The target is a protein from the Terrabacteria group that contains an integrase catalytic domain.

Target sequence: MSAQLQNRGYHVGRRKAHRYMNEMDIYPIYPKMNLSKRMQQAKACPYLLRNAVIDAPNQGWSIDITYIPIRHGFLYLTAVIDWYSRCIVGWEVDDTLDTRMVINALKKAFAVSKPQILNSDQGCQFTSQQYVDFVKENGIRQSMDGKSRWADNIMIERWFRSFKYEEAYLTLYNNIKEARSAIGRYVHTYNFERCHSALDYKTPAECYYPAMLLPYVA

Starting binder, a helical miniprotein of 69 residues: DPPKKYIEHALKLAREQQKKIKDADDPDSEQTKKDKYFLKFALDQIKQMIEDNPSAADLFDEYDELASQ

Here is the predicted structure of the unmutated complex.
Amino acid sequence: MSAQLQNRGYHVGRRKAHRYMNEMDIYPIYPKMNLSKRMQQAKACPYLLRNAVIDAPNQGWSIDITYIPIRHGFLYLTAVIDWYSRCIVGWEVDDTLDTRMVINALKKAFAVSKPQILNSDQGCQFTSQQYVDFVKENGIRQSMDGKSRWADNIMIERWFRSFKYEEAYLTLYNNIKEARSAIGRYVHTYNFERCHSALDYKTPAECYYPAMLLPYVA
Amino acid sequence: DPPKKYIEHALKLAREQQKKIKDADDPDSEQTKKDKYFLKFALDQIKQMIEDNPSAADLFDEYDELASQ
């Protein structure tokens, strides 16, 4: 067993925020929204992608796809993550790997807001004319790993690792309906119940949504 | 070991996809091109999973066999 596994222990890194919340006997405190605290909250979660400062939701998103084997076949999970809050703002599960599933995940996220910048890898789903046109039509600046000054997809890749270790490796789904239901619960738990030390012990949803909207989106 | 079992199942599915491609009547059809892309995507994901899980390191030879075709 490699020393890298022991030193990095995905178990420790991904469960630290969740365990921390449970061990502290602290419920997430949802402070009432005000402009001073919103600005201070934004500063508490800064992010640098190629020297850019990310200090608010919807400045940049990453989108990526991962493979999920199921009992008799396989699925694809598309997820969209907001750089500032680490919130999963859109996702879709499908048994085909095409541009339509990617666009559907984005359309779900667009019900709430749109990003200024949308980053992906150079996969064919993200280089297709259909995708490029869709992003442009929505007034979004497209970014790709290795082609742009804005971002690598590291954040969404780390989220997929967390998902695999915390959910997918532990469960063999029988079909797409079961997988979609389980992934929906995982995403909800991640967004609304998991506190992160990097977010000053707030949940992704607390950093993404104005506080007055949290009861309606939870 | 749950990650190793998951990767073993993914390799089984990738091998089934490879057989489908080899058995295709028209290797240049649009469906066969899609199937080849799906296999490449799956193999790239399997490689990453093996690299992330040292307990599955012995599965790399099977991965490499599939990826070399």

The site spans the target's strands and loop from Ile65 to Tyr76, a loop bearing Leu97, and a helical stretch from Arg161 to Leu170. Binder helix 1 lies against target Pro69 and Tyr169, while helix 2 crosses target Tyr67 and Leu97. All structures and binding outcomes here are computed, and none has been checked by experiment. Each mutant is made from, and compared with, the best design so far, called the reference.

## Mutant 1

The mutations are H9K, F41Q and F60T. Binder His9 hydrogen-bonds to the backbone of target Ile70 and Arg71, and binder Phe41 rests among target Ile65, Tyr67, Tyr76 and Leu97. Phe60, in helix 3, makes no steady contact.

Predicted affinity decreases sharply, and the binder cannot be placed reliably. A polar glutamine probably suits the hydrophobic patch poorly, though the other mutations may contribute.

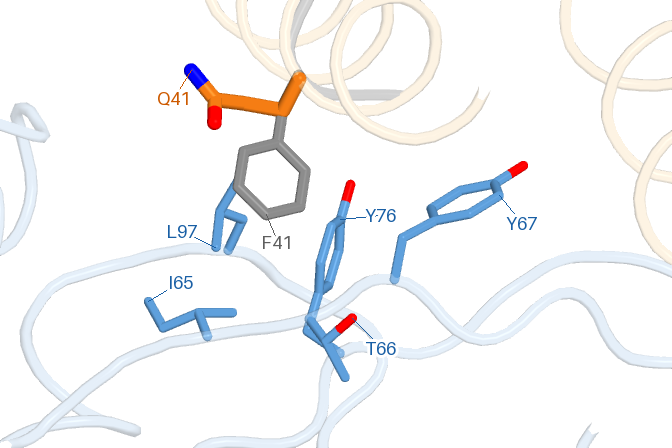
F41Q on the reference pose, with the old side chain gray, the new one orange, and target Ile65, Tyr67, Tyr76 and Leu97 blue. Here and below, any dashes link polar atoms that lie close in one sampled model; some don't hold up in repeat predictions, and the text doesn't count them.

## Mutant 2

P3I replaces a proline touching target Tyr169, and H9F replaces the histidine bonded to the target loop.

This mutant is predicted to bind far worse, with no dependable pose. Phenylalanine keeps a ring but cannot make histidine's hydrogen bonds, which may explain part of the loss.

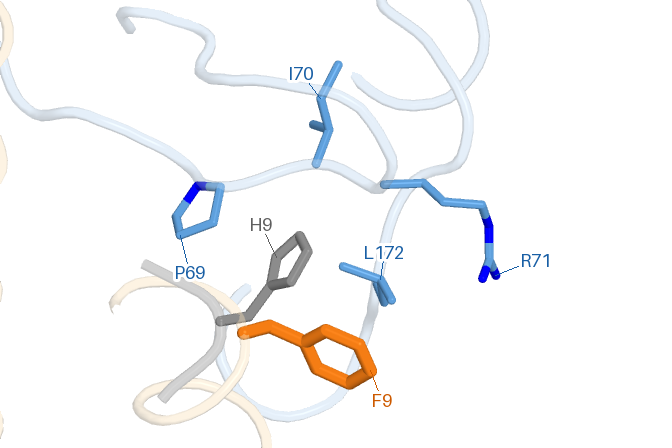
H9F beside target Pro69, Ile70 and Arg71.

## Mutant 3

Y6F alters a tyrosine lying against target Pro69, Ala168 and Tyr169. F41H changes the ring on the hydrophobic patch, and N53D changes a loop residue hydrogen-bonded to target Tyr165 and Tyr169.

The calculation strongly disfavors the combination and finds no convincing complex. Histidine's polarity or aspartate's charge could be responsible, but the effects cannot be separated.

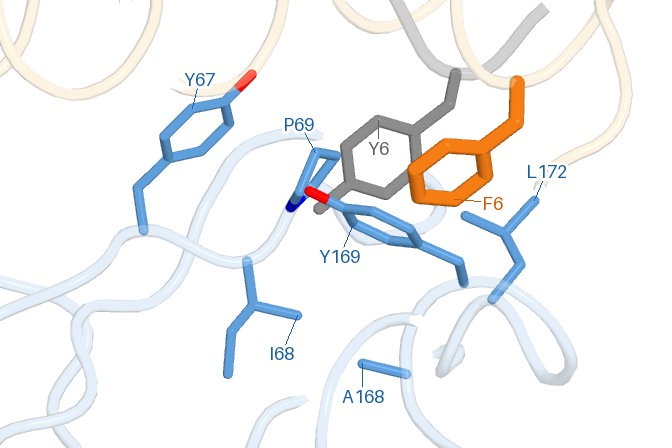
Y6F near target Pro69, Ala168 and Tyr169.

## Mutant 4

P2K and P3I replace the prolines that touch target Leu170 and Tyr169, respectively.

By the model, binding is much less likely, and the pose is uncertain. Proline restricts the backbone, so losing both may loosen the start of helix 1.

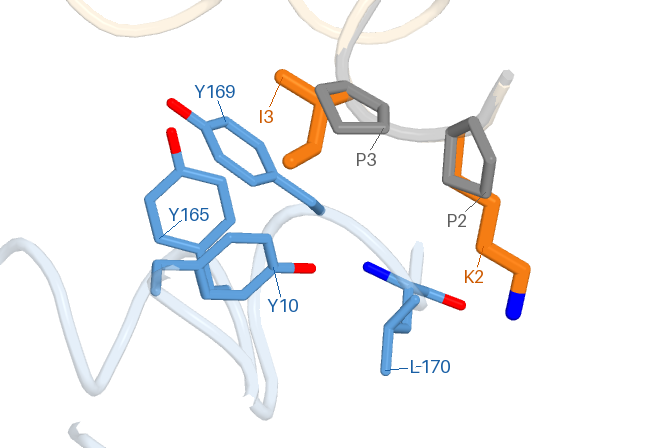
P2K and P3I on the reference pose, near target Tyr165, Tyr169 and Leu170.

## Mutant 5

Y37Q, F38N and Q45E all lie in helix 2. Both old rings contact target Leu97, and the tyrosine also touches target Cys124 and hydrogen-bonds to Gln125. Binder Gln45 hydrogen-bonds to target Thr66 and the backbone of Tyr67.

Predicted affinity increases greatly, and this mutant becomes the reference. Binder Glu45 loses the backbone bond but still meets target Thr66 and Tyr67, and it adds a salt bridge to Lys164. Binder Gln37 and Asn38 only graze the target. Charge pairing plausibly helps, although removing the rings may matter too.

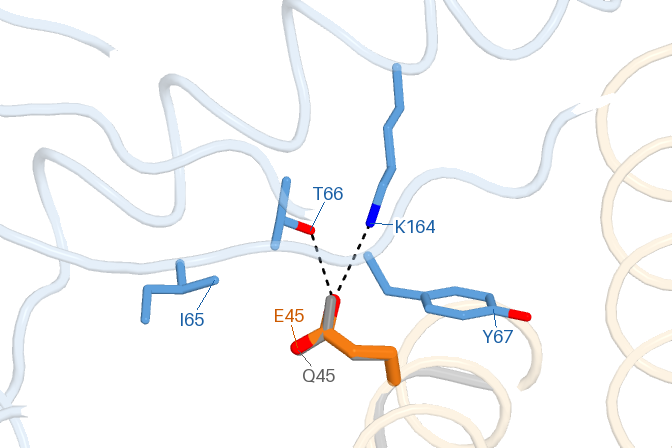
Q45E with target Thr66, Tyr67 and Lys164.

## Mutant 6

Y6F, at the contact with target Pro69, Ala168 and Tyr169, is joined by E16K and Q17E, at helix 1 positions without steady contacts.

The mutant is predicted to bind worse. Binder Phe6 keeps the same neighbors, and Glu17 reaches target Phe74, so the contacts do not explain the decline.

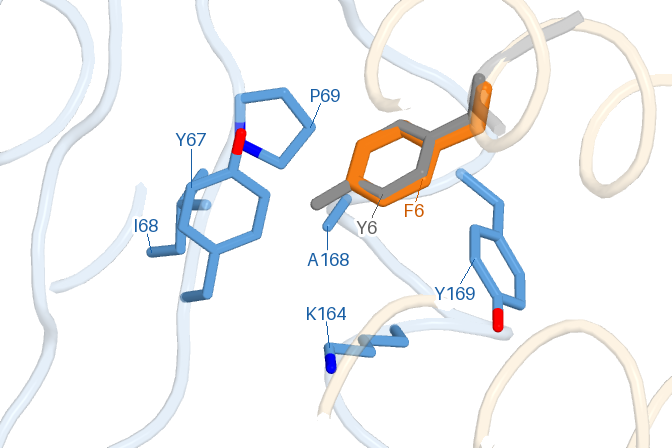
Y6F among target Pro69, Lys164, Ala168 and Tyr169.

## Mutant 7

P2R replaces the proline against target Leu170, while Q31E alters a helix 2 residue with no lasting target contact.

The pair is expected to enhance affinity, and both mutations pass into the reference. Binder Arg2 still lies against target Leu170 and now hydrogen-bonds to its backbone, a possible source of the gain, though Q31E may share the credit. Elsewhere, binder Lys34 meets target Thr96, and binder Met49 leaves target Lys164.

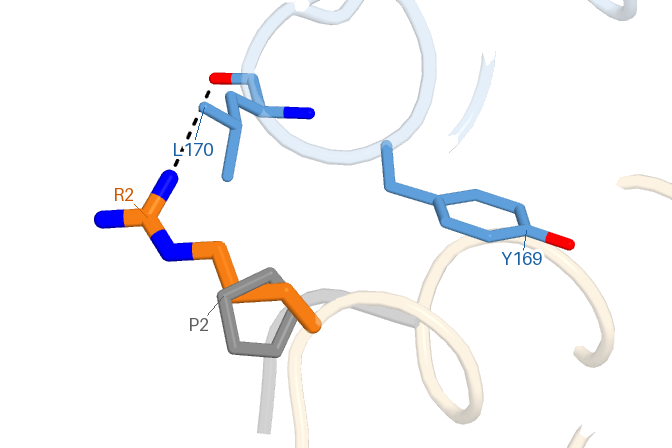
P2R beside target Tyr169 and Leu170.

## Mutant 8

Y6F removes the hydroxyl from the ring beside target Pro69, and A57K changes a helix 3 position outside the interface.

Predicted affinity decreases. The ring's contacts persist, and target Lys164 regains its salt bridge with binder Glu45 and its contact with binder Met49. None of this accounts for the loss.

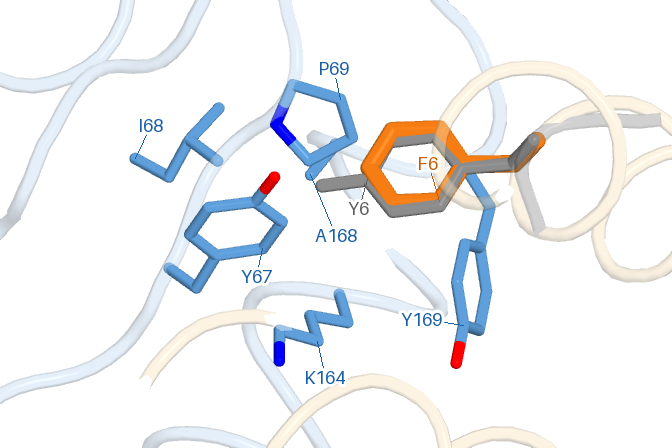
Y6F facing target Pro69, Ala168 and Tyr169.

## Mutant 9

Here Y6F, at the same contact, accompanies D35N, which neutralizes a helix 2 residue with no steady target partner.

The calculation disfavors this pair, although the ring keeps its neighbors and binder Glu45 pairs with target Lys164. Similar losses with different companion mutations suggest that the tyrosine hydroxyl matters.

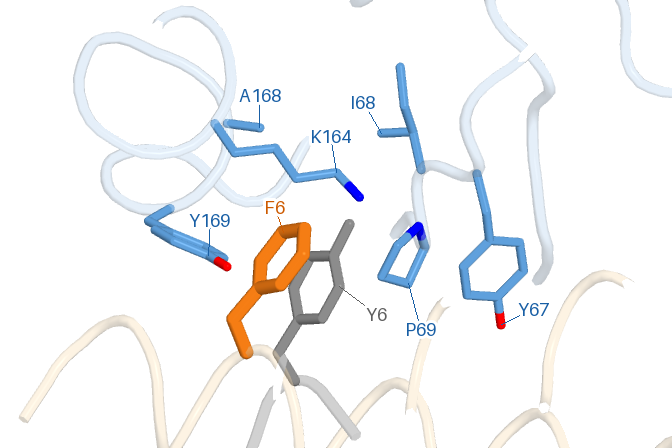
Y6F with target Tyr67, Pro69 and Tyr169.

## Mutant 10

P3I and Y6F change two residues that touch target Tyr169, and A24S changes a loop residue outside the interface.

The mutant is predicted to bind much worse. Binder Ile3 adds contacts with target Tyr165 and Leu170, and binder Phe6 adds target Leu172. The pose shifts: binder Glu45 engages target Lys164 and Tyr169, but binder Phe41 loses target Ile65 and Thr66, and binder Lys34 loses target Thr96. Gains on helix 1 seem to cost helix 2 its fit.

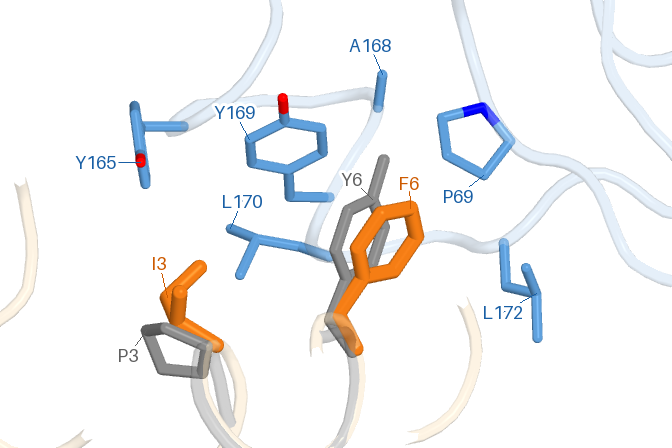
P3I and Y6F near target Tyr165, Tyr169 and Leu172, with the old binder laid onto the new pose.

## Mutant 11

P3I and Y6F, both at contacts with target Tyr169, now appear without A24S.

Predicted affinity again falls steeply, so the loss does not require the serine. The same new contacts form around both residues, and the pose shifts, separating binder Phe41 from target Ile65 and breaking the bond from binder Glu45 to target Thr66. The bulkier isoleucine may be displacing the binder.

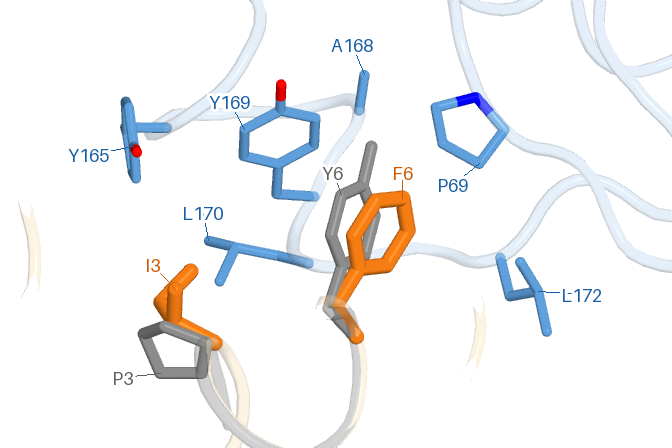
P3I and Y6F near target Pro69, Tyr169 and Leu170, with the old binder laid onto the new pose.

## Mutant 12

Y6F, beside target Pro69, is paired with Q17E. In the current reference, binder Gln17 touches target Phe74.

Binding is far less likely, by the model. The ring's contacts hold and target Lys164 gains partners, but binder Glu17 scarcely reaches target Phe74, and binder Lys34 leaves target Thor96's surface. These small losses may compound the missing hydroxyl.

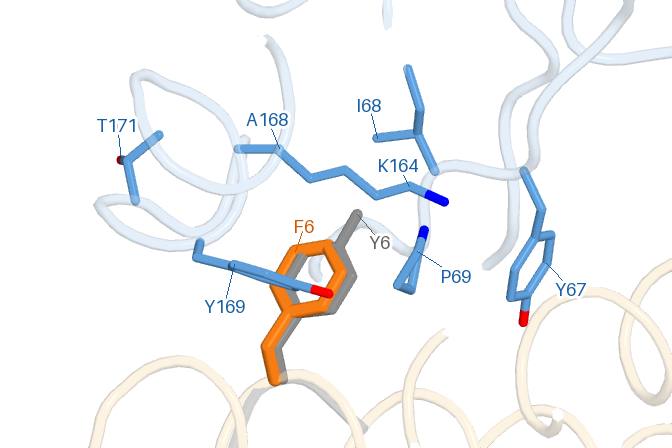
Y6F near target Pro69, Tyr169 and Thr171.

## Mutant 13

Y6F alters the same ring contact, while E16K reverses a charge that has no steady target partner.

The pair is expected to reduce affinity greatly. Binder Phe6 keeps its neighbors and Lys16 stays unengaged. Binder Asn53 no longer rests against target Tyr165, while binder Glu45 and Met49 gain contacts. These changes leave the size of the loss unexplained.

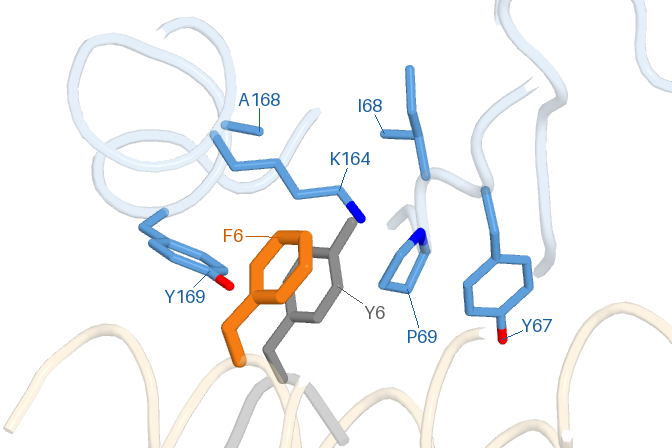
Y6F alongside target Ile68, Pro69 and Ala168.

## Mutant 14

Y6F and A10L change two residues resting on target Pro69, and D23E lengthens a side chain outside the interface.

The calculation strongly disfavors this mutant and yields no reliable pose. Leucine may crowd a space that fits alanine, adding to any cost of Y6F.

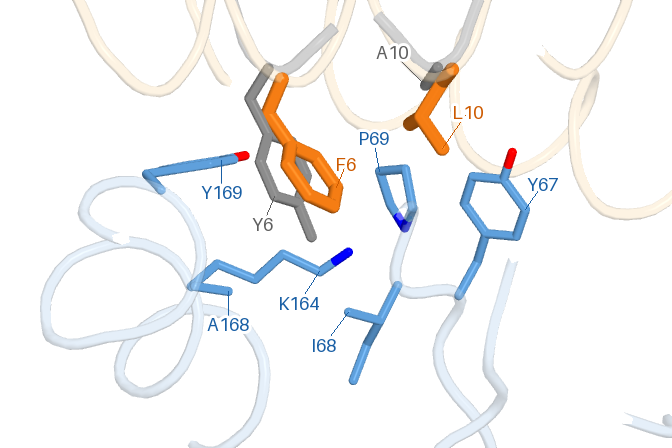
Y6F and A10L on the reference pose, near target Tyr67, Pro69 and Tyr169.

## Mutant 15

A10M and Q17V replace residues touching target Pro69 and Phe74, respectively. M49E replaces a methionine that only brushes target Tyr67, Lys164 and Tyr169.

Predicted affinity decreases. Binder Glu49 forms salt bridges with target Arg161 and Lys164 and a hydrogen bond to Tyr169. Binder Met10 gains target Phe74 as binder Val17 loses it. The pose shifts, however, and backbone hydrogen bonds break between binder Arg2 and target Leu170 and between binder Asp52 and target Tyr165. The displacement probably outweighs the new charge pairs.

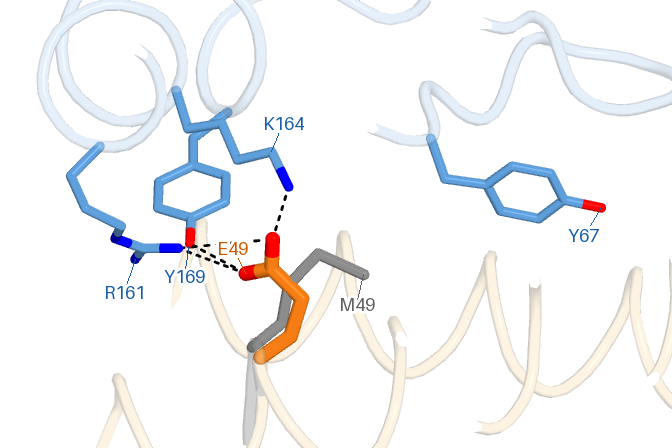
M49E with target Tyr67, Arg161, Lys164 and Tyr169.

## What the target favors

The best design is mutant 7, which carries P2R, Q31E, Y37Q, F38N and Q45E and is predicted to bind far better than the start.

Final sequence: DRPKKYIEHALKLAREQQKKIKDADDPDSEETKKDKQNLKFALDEIKQMIEDNPSAADLFDEYDELASQ

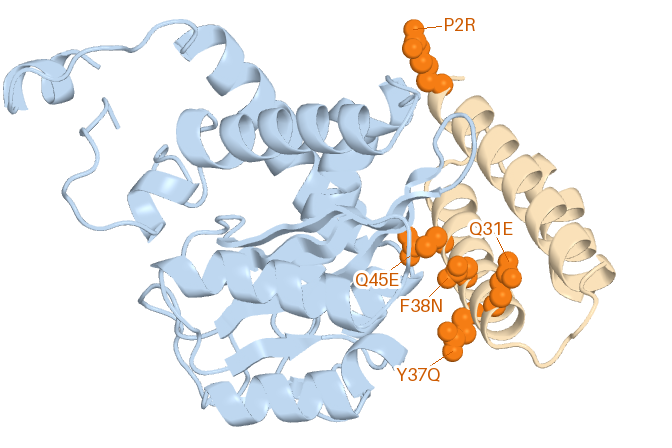
The final complex, with the target pale blue, the binder pale orange and the mutated side chains as orange spheres.

On binder helix 1, the predictions favor Arg2 against target Leu170, Pro3 and Tyr6 against target Tyr169, and His9 bonded to the target's loop backbone. A small Ala10 and a hydrophobic Leu13 cover target Pro69. On helix 2, they favor an aromatic Phe41 on the hydrophobic patch and accept polar residues at 37 and 38. Binder Glu45 hydrogen-bonds to target Thr66, although its salt bridge does not persist in the final design. Binder Asp52 pairs with target Arg161, and binder Asn53 bonds to target Tyr165 and Tyr169.

The predictions disfavor every mutant containing Y6F, P3I, a replacement for His9, a larger residue at 10 or a polar one at 41, though none of these was tested alone. Added contacts that come with a shifted pose are also disfavored.